The target was a nucleotidyltransferase domain-containing protein from Thermoprotei.

Target sequence: MSINYYEVELEKVKEAVREVLEKYDYILIAVIFGSVLRRRIVRDVDIGIITSRPLAFRELTEIASQLEEKLSVEIDIVPLEEAPPLLRYKALSEGLIVINRDPKKYHYLLSEAFMELNDFEISLKMASKKPGVQ

Starting minibinder: SEELEEEFEEEVEELLEVLKEDPEEFKKGFHELIVYFLENLDDDKIFKAQSELISAYLEAKAQ

Predicted complex (target, then binder):
Amino acid sequence: MSINYYEVELEKVKEAVREVLEKYDYILIAVIFGSVLRRRIVRDVDIGIITSRPLAFRELTEIASQLEEKLSVEIDIVPLEEAPPLLRYKALSEGLIVINRDPKKYHYLLSEAFMELNDFEISLKMASKKPGVQ
Amino acid sequence: SEELEEEFEEEVEELLEVLKEDPEEFKKGFHELIVYFLENLDDDKIFKAQSELISAYLEAKAQ
């Protein structure tokens, strides 16, 4: 089994993501989320996007390829409007905002995702905390 | 505008009281509050309130 890990610097990731994605007018919101926010050695860099129109798979892979070329790390582009509510919530609530052309849509989608979370999804997040704490 | 900010802060406090009794109503009320004030308040104030309300909810559910 071959698992690749990459050493990345968050500030360089942020700069590259902004530079590449800013050129696409249909990208309204872009966030960096996932393990890169906490670690320098990662399997990939997760980037959540909200767009003015749905993107085809080819469009997503093209954007990912440009970022992979610039950063030498695997890039996972996640269309957040099509993601499950928990993933959308985590990306929007915890993510590092790199592009925000539509702050009102950002607020709307975060609050909507939060509203759609159920007790089971919340309990799973709580259960990943230290055992024996409350 | 100052009146709207005071109204918003009052609604936030009211939602925090709702959280104590009915967390599902809190979640619905939170979304409705954001939608109602979305066009009329500074984004920074909405962002701060969203963070505060979400943190309060998560802390309450951890109890």
């Amino acid at each position: 089994m071959s698992i690749n890990y990459y050493e990345v610097e968050l500030e360089k990731v942020k700069e590259a993501v902004r530079e590449v994605l800013e050129k696409y007018d249909y990208i309204l919101i872009a966030v960096i989320f996932g393990s890169v926010l906490r670690r320098r050695i990662v399997r990939d860099v997760d980037i959540g996007i909200i767009t003015s129109r749905p993107l085809a798979f080819r469009e997503l892979t093209e954007i990912a390829s440009q970022l992979e070329e610039k950063l030498s790390v695997e890039i996972d582009i996640v269309p957040l409007e099509e993601a499950p509510p928990l993933l959308r919530y985590k990306a929007l609530s915890e993510g590092l905002i790199v592009i925000n052309r539509d702050p009102k849509k950002y607020h709307y989608l975060l609050s909507e995702a939060f509203m759609e979370l159920n007790d089971f999804e919340i309990s799973l997040k709580m259960a990943s905390k230290k055992p024996g704490v409350q | 505008s100052e009146e709207l900010e005071e109204e918003f802060e009052e609604e936030v406090e009211e939602l925090l009281e709702v959280l104590k009794e009915d967390p599902e109503e809190f979640k619905k009320g939170f979304h409705e509050l954001i939608v109602y004030f979305l066009e009329n308040l500074d984004d920074d104030k909405i962002f701060k309130a969203q963070s505060e309300l979400i943190s309060a909810y998560l802390e309450a559910k951890a109890q």

All structures and effects on binding described here were a computer model's presumably reasonable guesses, and none was measured.

## Round 1: D43H and Q50S

Both swaps lay in the binder's third helix. The starting design, which served as the first parent, had no reliable placement on the target, so neither old residue had assignable contacts. The pair was predicted to be harmless but no help. The variant was just as hard to place, and the parent was kept.

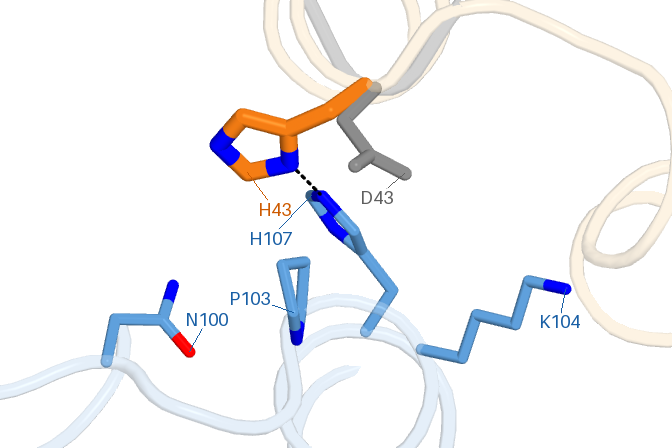
D43H near target P103, K104 and H107, with the old side chain gray, the new one orange and target residues blue. Throughout, dashed lines are the polar contacts of just the one model drawn; the text counts only contacts that most of the models share.

## Round 2: E39L and Y57R

An acidic loop residue became leucine and a third-helix tyrosine became arginine, neither having known partners. Together they were expected to reduce affinity and were dropped. With both complexes uncertain, contacts offered no explanation.

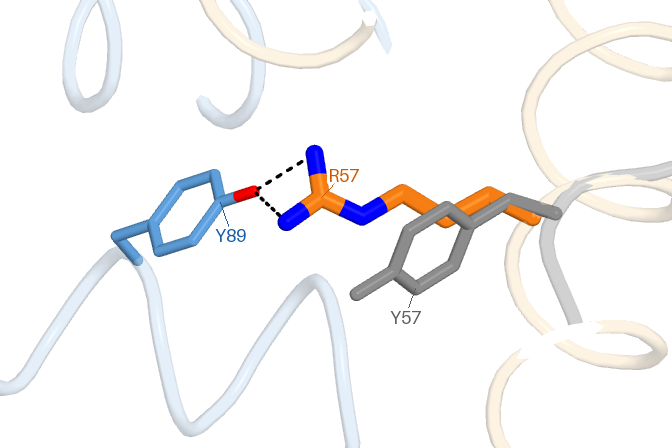
Y57R and target Y89, with the old binder laid onto the new pose.

## Round 3: K27W

Tryptophan replaced a second-helix lysine whose contacts were still undefined. The prediction was that this would be harmful, and the parent stayed. No dependable binding mode emerged, though exchanging a flexible cation for a rigid, bulky ring was evidently unfavorable here.

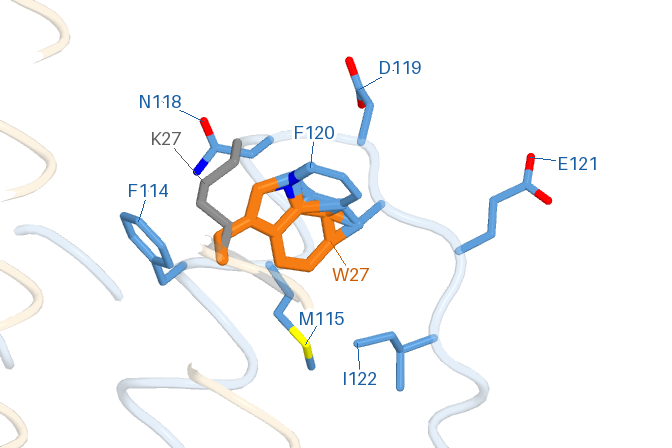
K27W near target F114, M115 and D119, with the old binder laid onto the new pose.

## Round 4: L58F

L58, in the third helix of the still unplaced binder, became phenylalanine. This swap was expected to enhance affinity, and the variant became the parent.

A defined interface appeared, with F58 resting against target Y89, F114, I122, K125 and M126. The broad ring probably reached across this largely hydrophobic patch better than leucine, helping to settle the binder in one orientation.

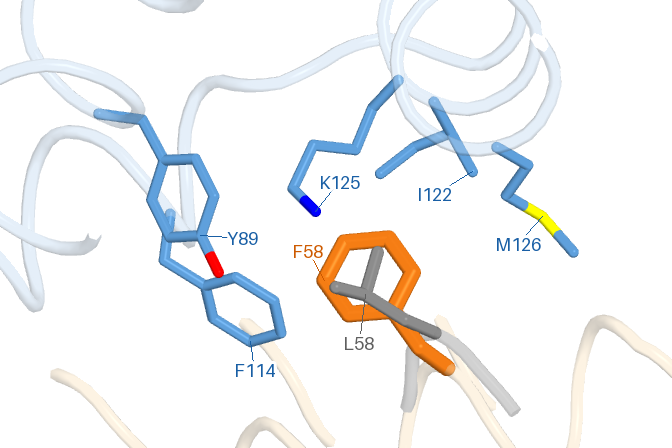
L58F among target Y89, F114, I122, K125 and M126.

## Round 5: K27W and H31Q

Binder K27 lay against target F114 and hydrogen-bonded to the L117 backbone. One turn along the second helix, H31 nestled among target Y108, S111, E112 and M115, bonding to S111 and the E112 backbone.

Replacing both was predicted to be very harmful, and the variant, which could no longer be placed reliably, was discarded. Tryptophan lacks lysine's flexible reach and glutamine lacks histidine's flat ring, so either could have been responsible.

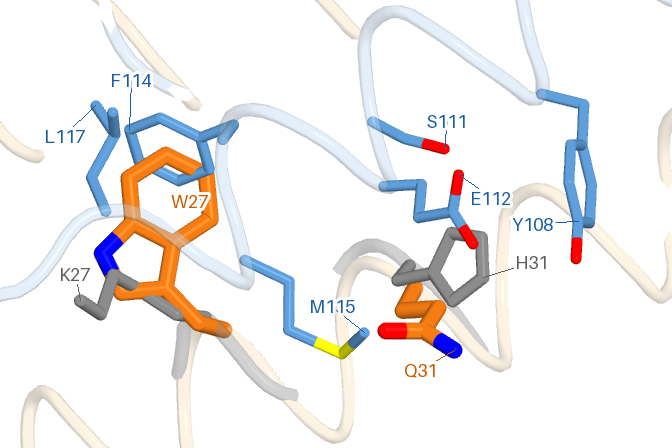
H31Q and K27W near target Y108, S111, F114 and M115, with the variant laid onto the earlier design's pose.

## Round 6: E39F and F58L

The binder's loop residue E39 only grazed target K104, while F58 covered the patch around target Y89 and I122. Expected affinity was about unchanged by the two swaps, so the parent remained.

F39 leaned on K104, whereas L58 merely brushed Y89, and binder K61 lost target M126. A gain at the loop may have offset the loss in the third helix.

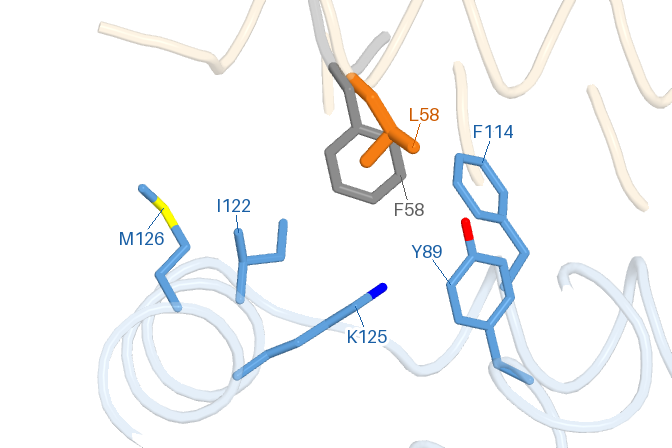
F58L beside target Y89, F114, I122 and M126.

## Round 7: E24L, H31Y, F47Y and Q50L

In the binder's second helix, E24 sat near the like-charged target D119, and H31 held its bonded site at target S111. In the third, F47 touched target Y106 and H107, and Q50 touched H107.

A large reduction in affinity was expected, and the set was rejected. The binding mode became uncertain. Tyrosine may have been too long for the H31 site, but the other swaps could also have done the damage.

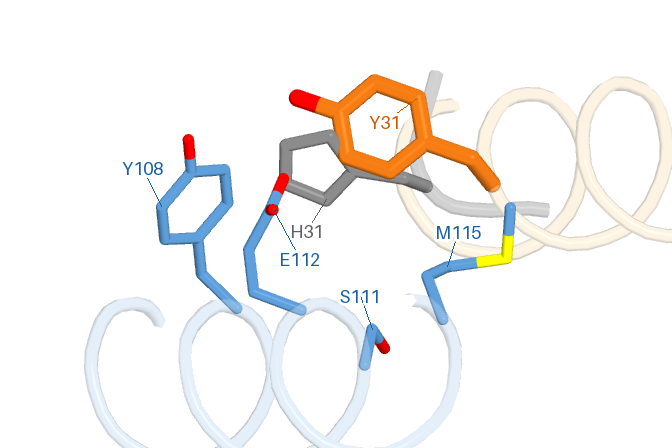
H31Y among target Y108, S111, E112 and M115.

## Round 8: Q50H

Binder Q50, lying against target H107, was changed to histidine alone. The swap was predicted to be harmful and was not kept. The variant had no trustworthy placement, so its contacts could not show why the ring fared poorly in this parent.

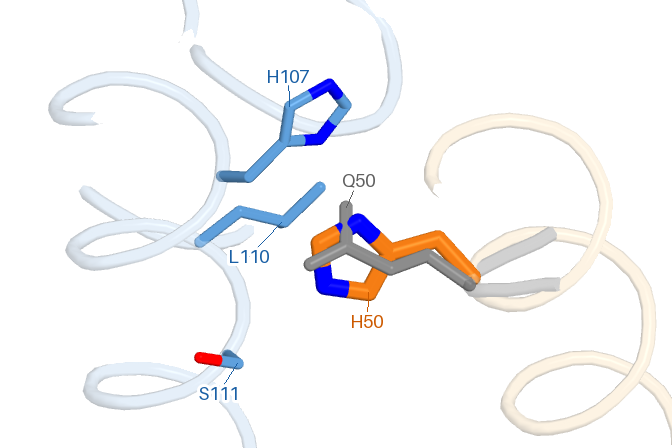
Q50H near target H107, L110 and S111.

## Round 9: L38Q and D43E

Binder L38, late in the second helix, touched target K104 and H107 and made a backbone hydrogen bond to K104. Binder D43 touched target P103 and bonded to H107.

Affinity was expected to fall, and the parent stood. The complex lost definition, perhaps because glutamine put a polar group into a hydrophobic contact, or because the longer acid misaligned the bond to H107.

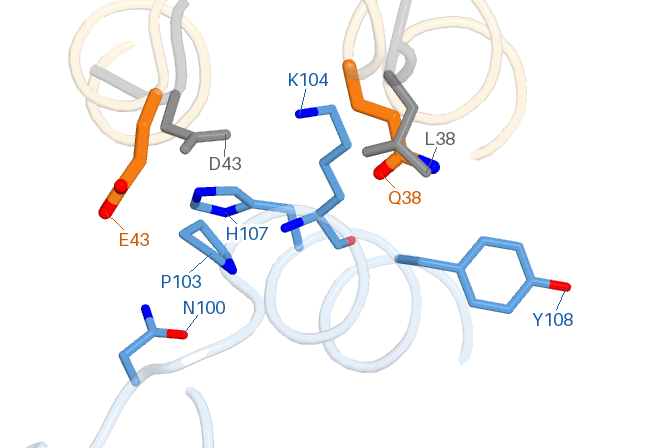
D43E and L38Q near target P103, K104, H107 and Y108.

## Round 10: I54H

Histidine replaced I54, a third-helix residue resting on target Y89 and F114. This was predicted to be helpful, giving a new parent.

H54 kept both neighbors, reached target L110 and hydrogen-bonded to Y89, which isoleucine's side chain cannot do. Binder Q50 shifted toward target L110 and the H107 backbone, D43 lost its bond to H107, and K27 took over target M115 from K28. The benefit may have come from this resettling as much as from the new bond.

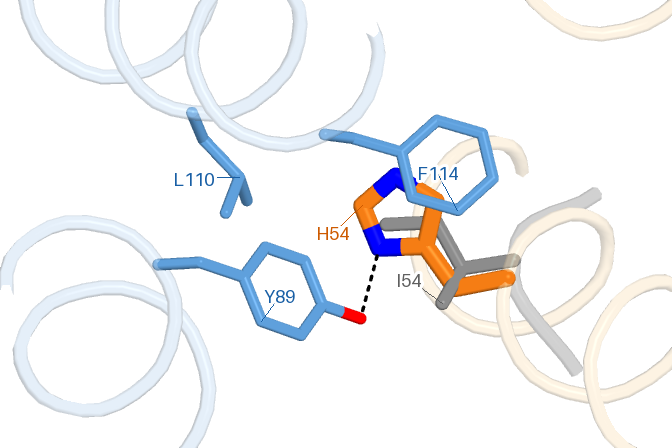
I54H beside target Y89, L110 and F114.

## Round 11: K28I, L38I, I46L and Q50H

In the binder's second helix, K28 skimmed target M115, and L38 met K104, H107 and Y108. In the third, I46 touched target H107, while Q50 lay on L110 and bonded to backbone at H107 and S111. The combination was expected to enhance affinity, and all four swaps were carried forward.

I28 made fuller contact with M115, I38 and L46 kept their positions' neighbors, and H50 lay against L110 and S111. Binder E39 gained a salt bridge to target K104, while D43 lost its own and bonded to H107 again. No single swap could be credited, but Q50H, unfavorable alone in round 8, was at least tolerated in this setting.

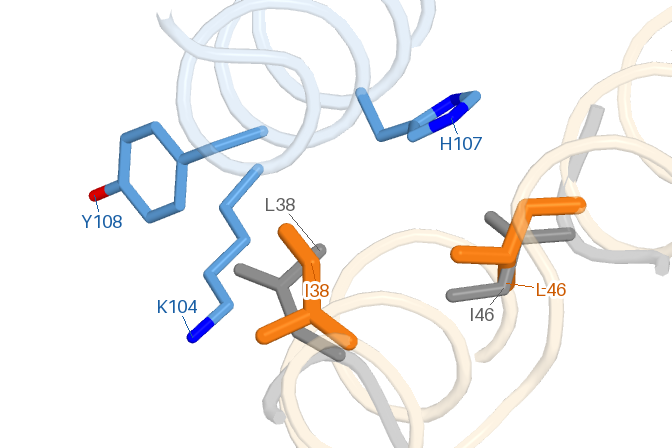
L38I and I46L against target K104, H107 and Y108.

## Round 12: I38W, H54Y, K61A and A62Y

Binder I38 sat against target K104, H107 and Y108, and H54 bonded to target Y89. Late in the third helix, K61 touched target M126 and A62 just reached it.

These swaps were predicted to be severely harmful and were abandoned. No reliable complex remained. Three of them enlarged side chains facing the target, so crowding was a plausible cause.

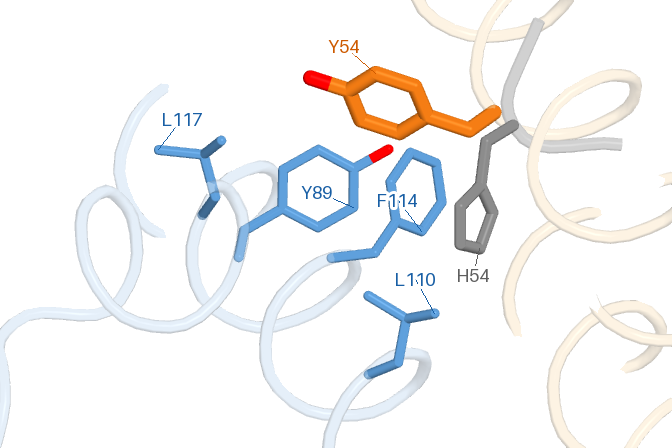
H54Y near target Y89, L110, F114 and L117.

## Round 13: K27E and F47L

Binder K27 stretched over target F114 and M115, bonding to backbone at M115 and L117. Binder F47 rested on target I97, Y106 and H107.

The pair was expected to reduce affinity sharply, leaving the parent in place. The binder's position became doubtful. Glutamate cannot donate hydrogen bonds to backbone carbonyls as lysine does, and leucine offers less surface than phenylalanine, so both contact sites may have suffered.

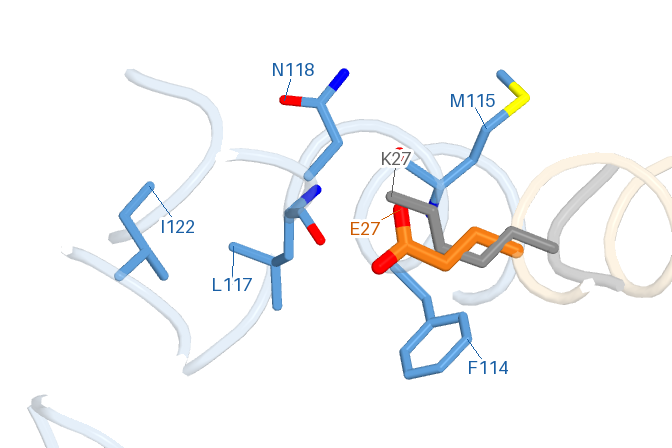
K27E near target F114, M115 and L117.

## Round 14: K61M

Binder K61, which touched target M126, became methionine. The swap was predicted to be harmless, with no clear gain, and was not adopted.

M61 touched the same residue, and binder H50 gained a hydrogen bond to target H107. Methionine probably just stood in for the hydrocarbon stem of lysine.

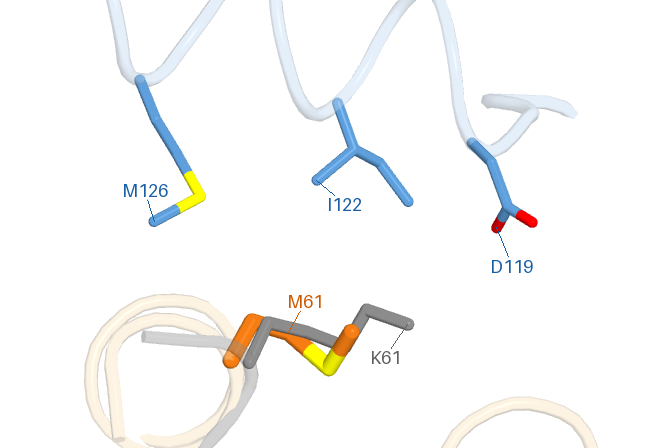
K61M near target D119, I122 and M126.

## Round 15: E24S, F30M, H54L and Y57D

Binder E24 had no persistent partner, but F30, H54 and Y57 all leaned on target F114. H54 also bonded to target Y89, and Y57 touched target I122.

The prediction for this set was strongly harmful, and it was rejected. The variant had no settled placement. Removing so much ring surface around F114, while adding an acid there, probably undermined the hydrophobic contact.

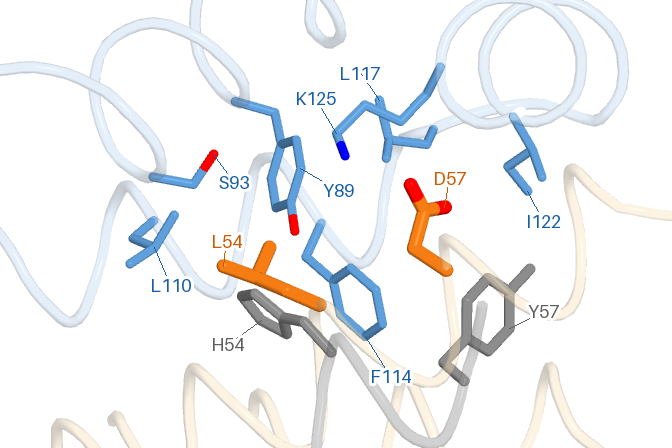
H54L and Y57D near target Y89, F114 and I122, with the variant laid onto the earlier design's pose.

## Round 16: F26Y and H54G

F26, in the binder's second helix, touched target F114. H54 lay among target Y89, L110 and F114, with its bond to Y89. The two swaps were expected to enhance affinity, and both passed into the parent.

Y26 stayed on F114, while G54 hardly reached Y89 or F114. Binder H50 gained contact and a hydrogen bond with target H107, and K27 lost M115. Removing a side chain may have let the surrounding residues seat better.

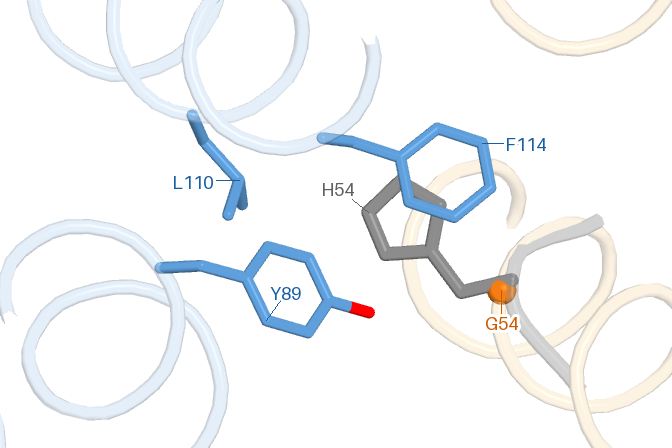
H54G beside target Y89, L110 and F114.

## Round 17: G54H

Histidine was restored in place of binder G54, which only brushed target Y89 and F114. The reversal was predicted to be very harmful, so glycine stayed.

H54 recovered the bond to Y89, but binder Y26 lost F114 and E39 lost its salt bridge to target K104, although F30 gained S111. Histidine had improved on isoleucine in an earlier parent, yet alongside Y26 it apparently displaced more useful contacts than it supplied.

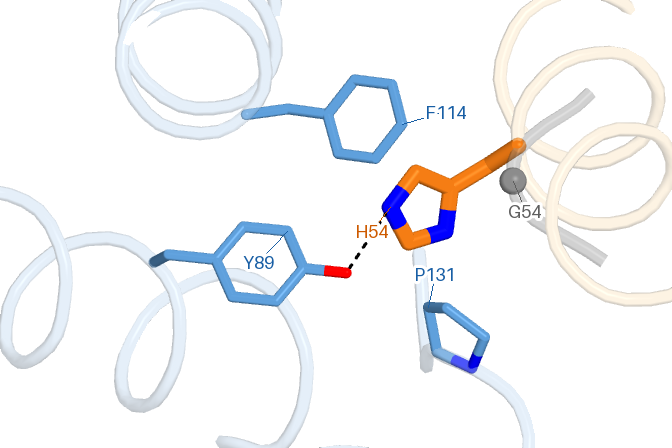
G54H near target Y89, F114 and P131.

## Round 18: I28K and K61M

Binder I28 rested on target M115, and K61 on target M126. Together the swaps were predicted to be helpful, and both were kept.

K28 still touched M115, while M61 moved onto target D119 and I122. Binder K27 regained M115 and formed a salt bridge with D119, F30 gained target S111, and F58 lost target F114 and K125. The new charge pairing may have contributed. Since K61M alone had been neutral in an earlier parent, the gain could have reflected I28K, the combination or the changed surroundings.

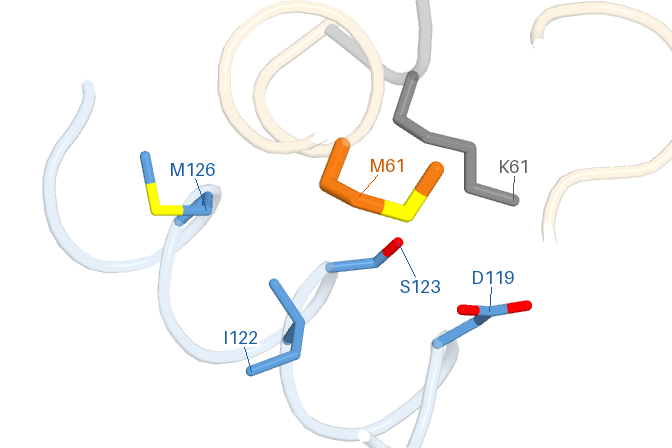
K61M near target D119, I122, S123 and M126.

## What the predictions favored

The last variant was the best overall. It carried F26Y, L38I, I46L, Q50H, I54G, L58F and K61M, had a confidently modelled interface, and was expected to bind far more strongly than the start.

Final sequence: SEELEEEFEEEVEELLEVLKEDPEEYKKGFHELIVYFIENLDDDKLFKAHSELGSAYFEAMAQ

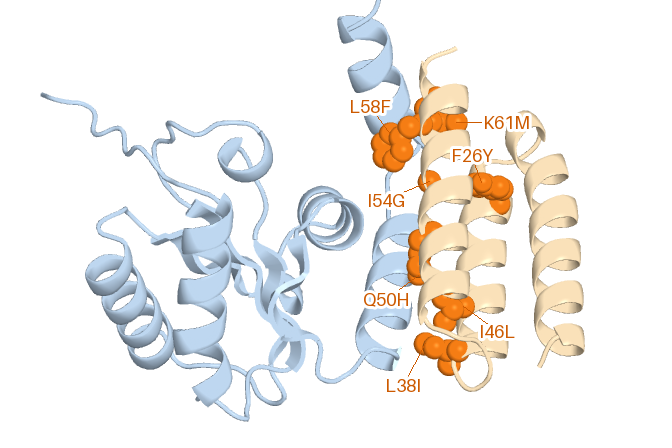
The whole final complex, with the target pale blue, the binder pale orange and side chains that differ from the start as orange spheres.

The predictions favored aromatic side chains at binder positions 26, 30 and 57 around target F114, and phenylalanine at 58 against target Y89, L117, I122 and M126, with methionine at 61 beside I122. Around target H107, they favored aliphatic residues at binder 38 and 46, phenylalanine at 47, and hydrogen-bonding partners at 43 and 50.

The preferred polar contacts joined binder K27 to target D119 and the L117 backbone, binder H31 to target S111 and the E112 backbone, and binder E39 to target K104. Once tyrosine occupied 26, position 54 did better with glycine than with histidine.

The predictions argued against tryptophan at 27 and, less conclusively because the swaps came in groups, against an acid at 27 or 57, replacing H31 or F47, and polar or bulky residues at 38. Above all, they disfavored adding a local hydrogen bond at the expense of the surrounding fit.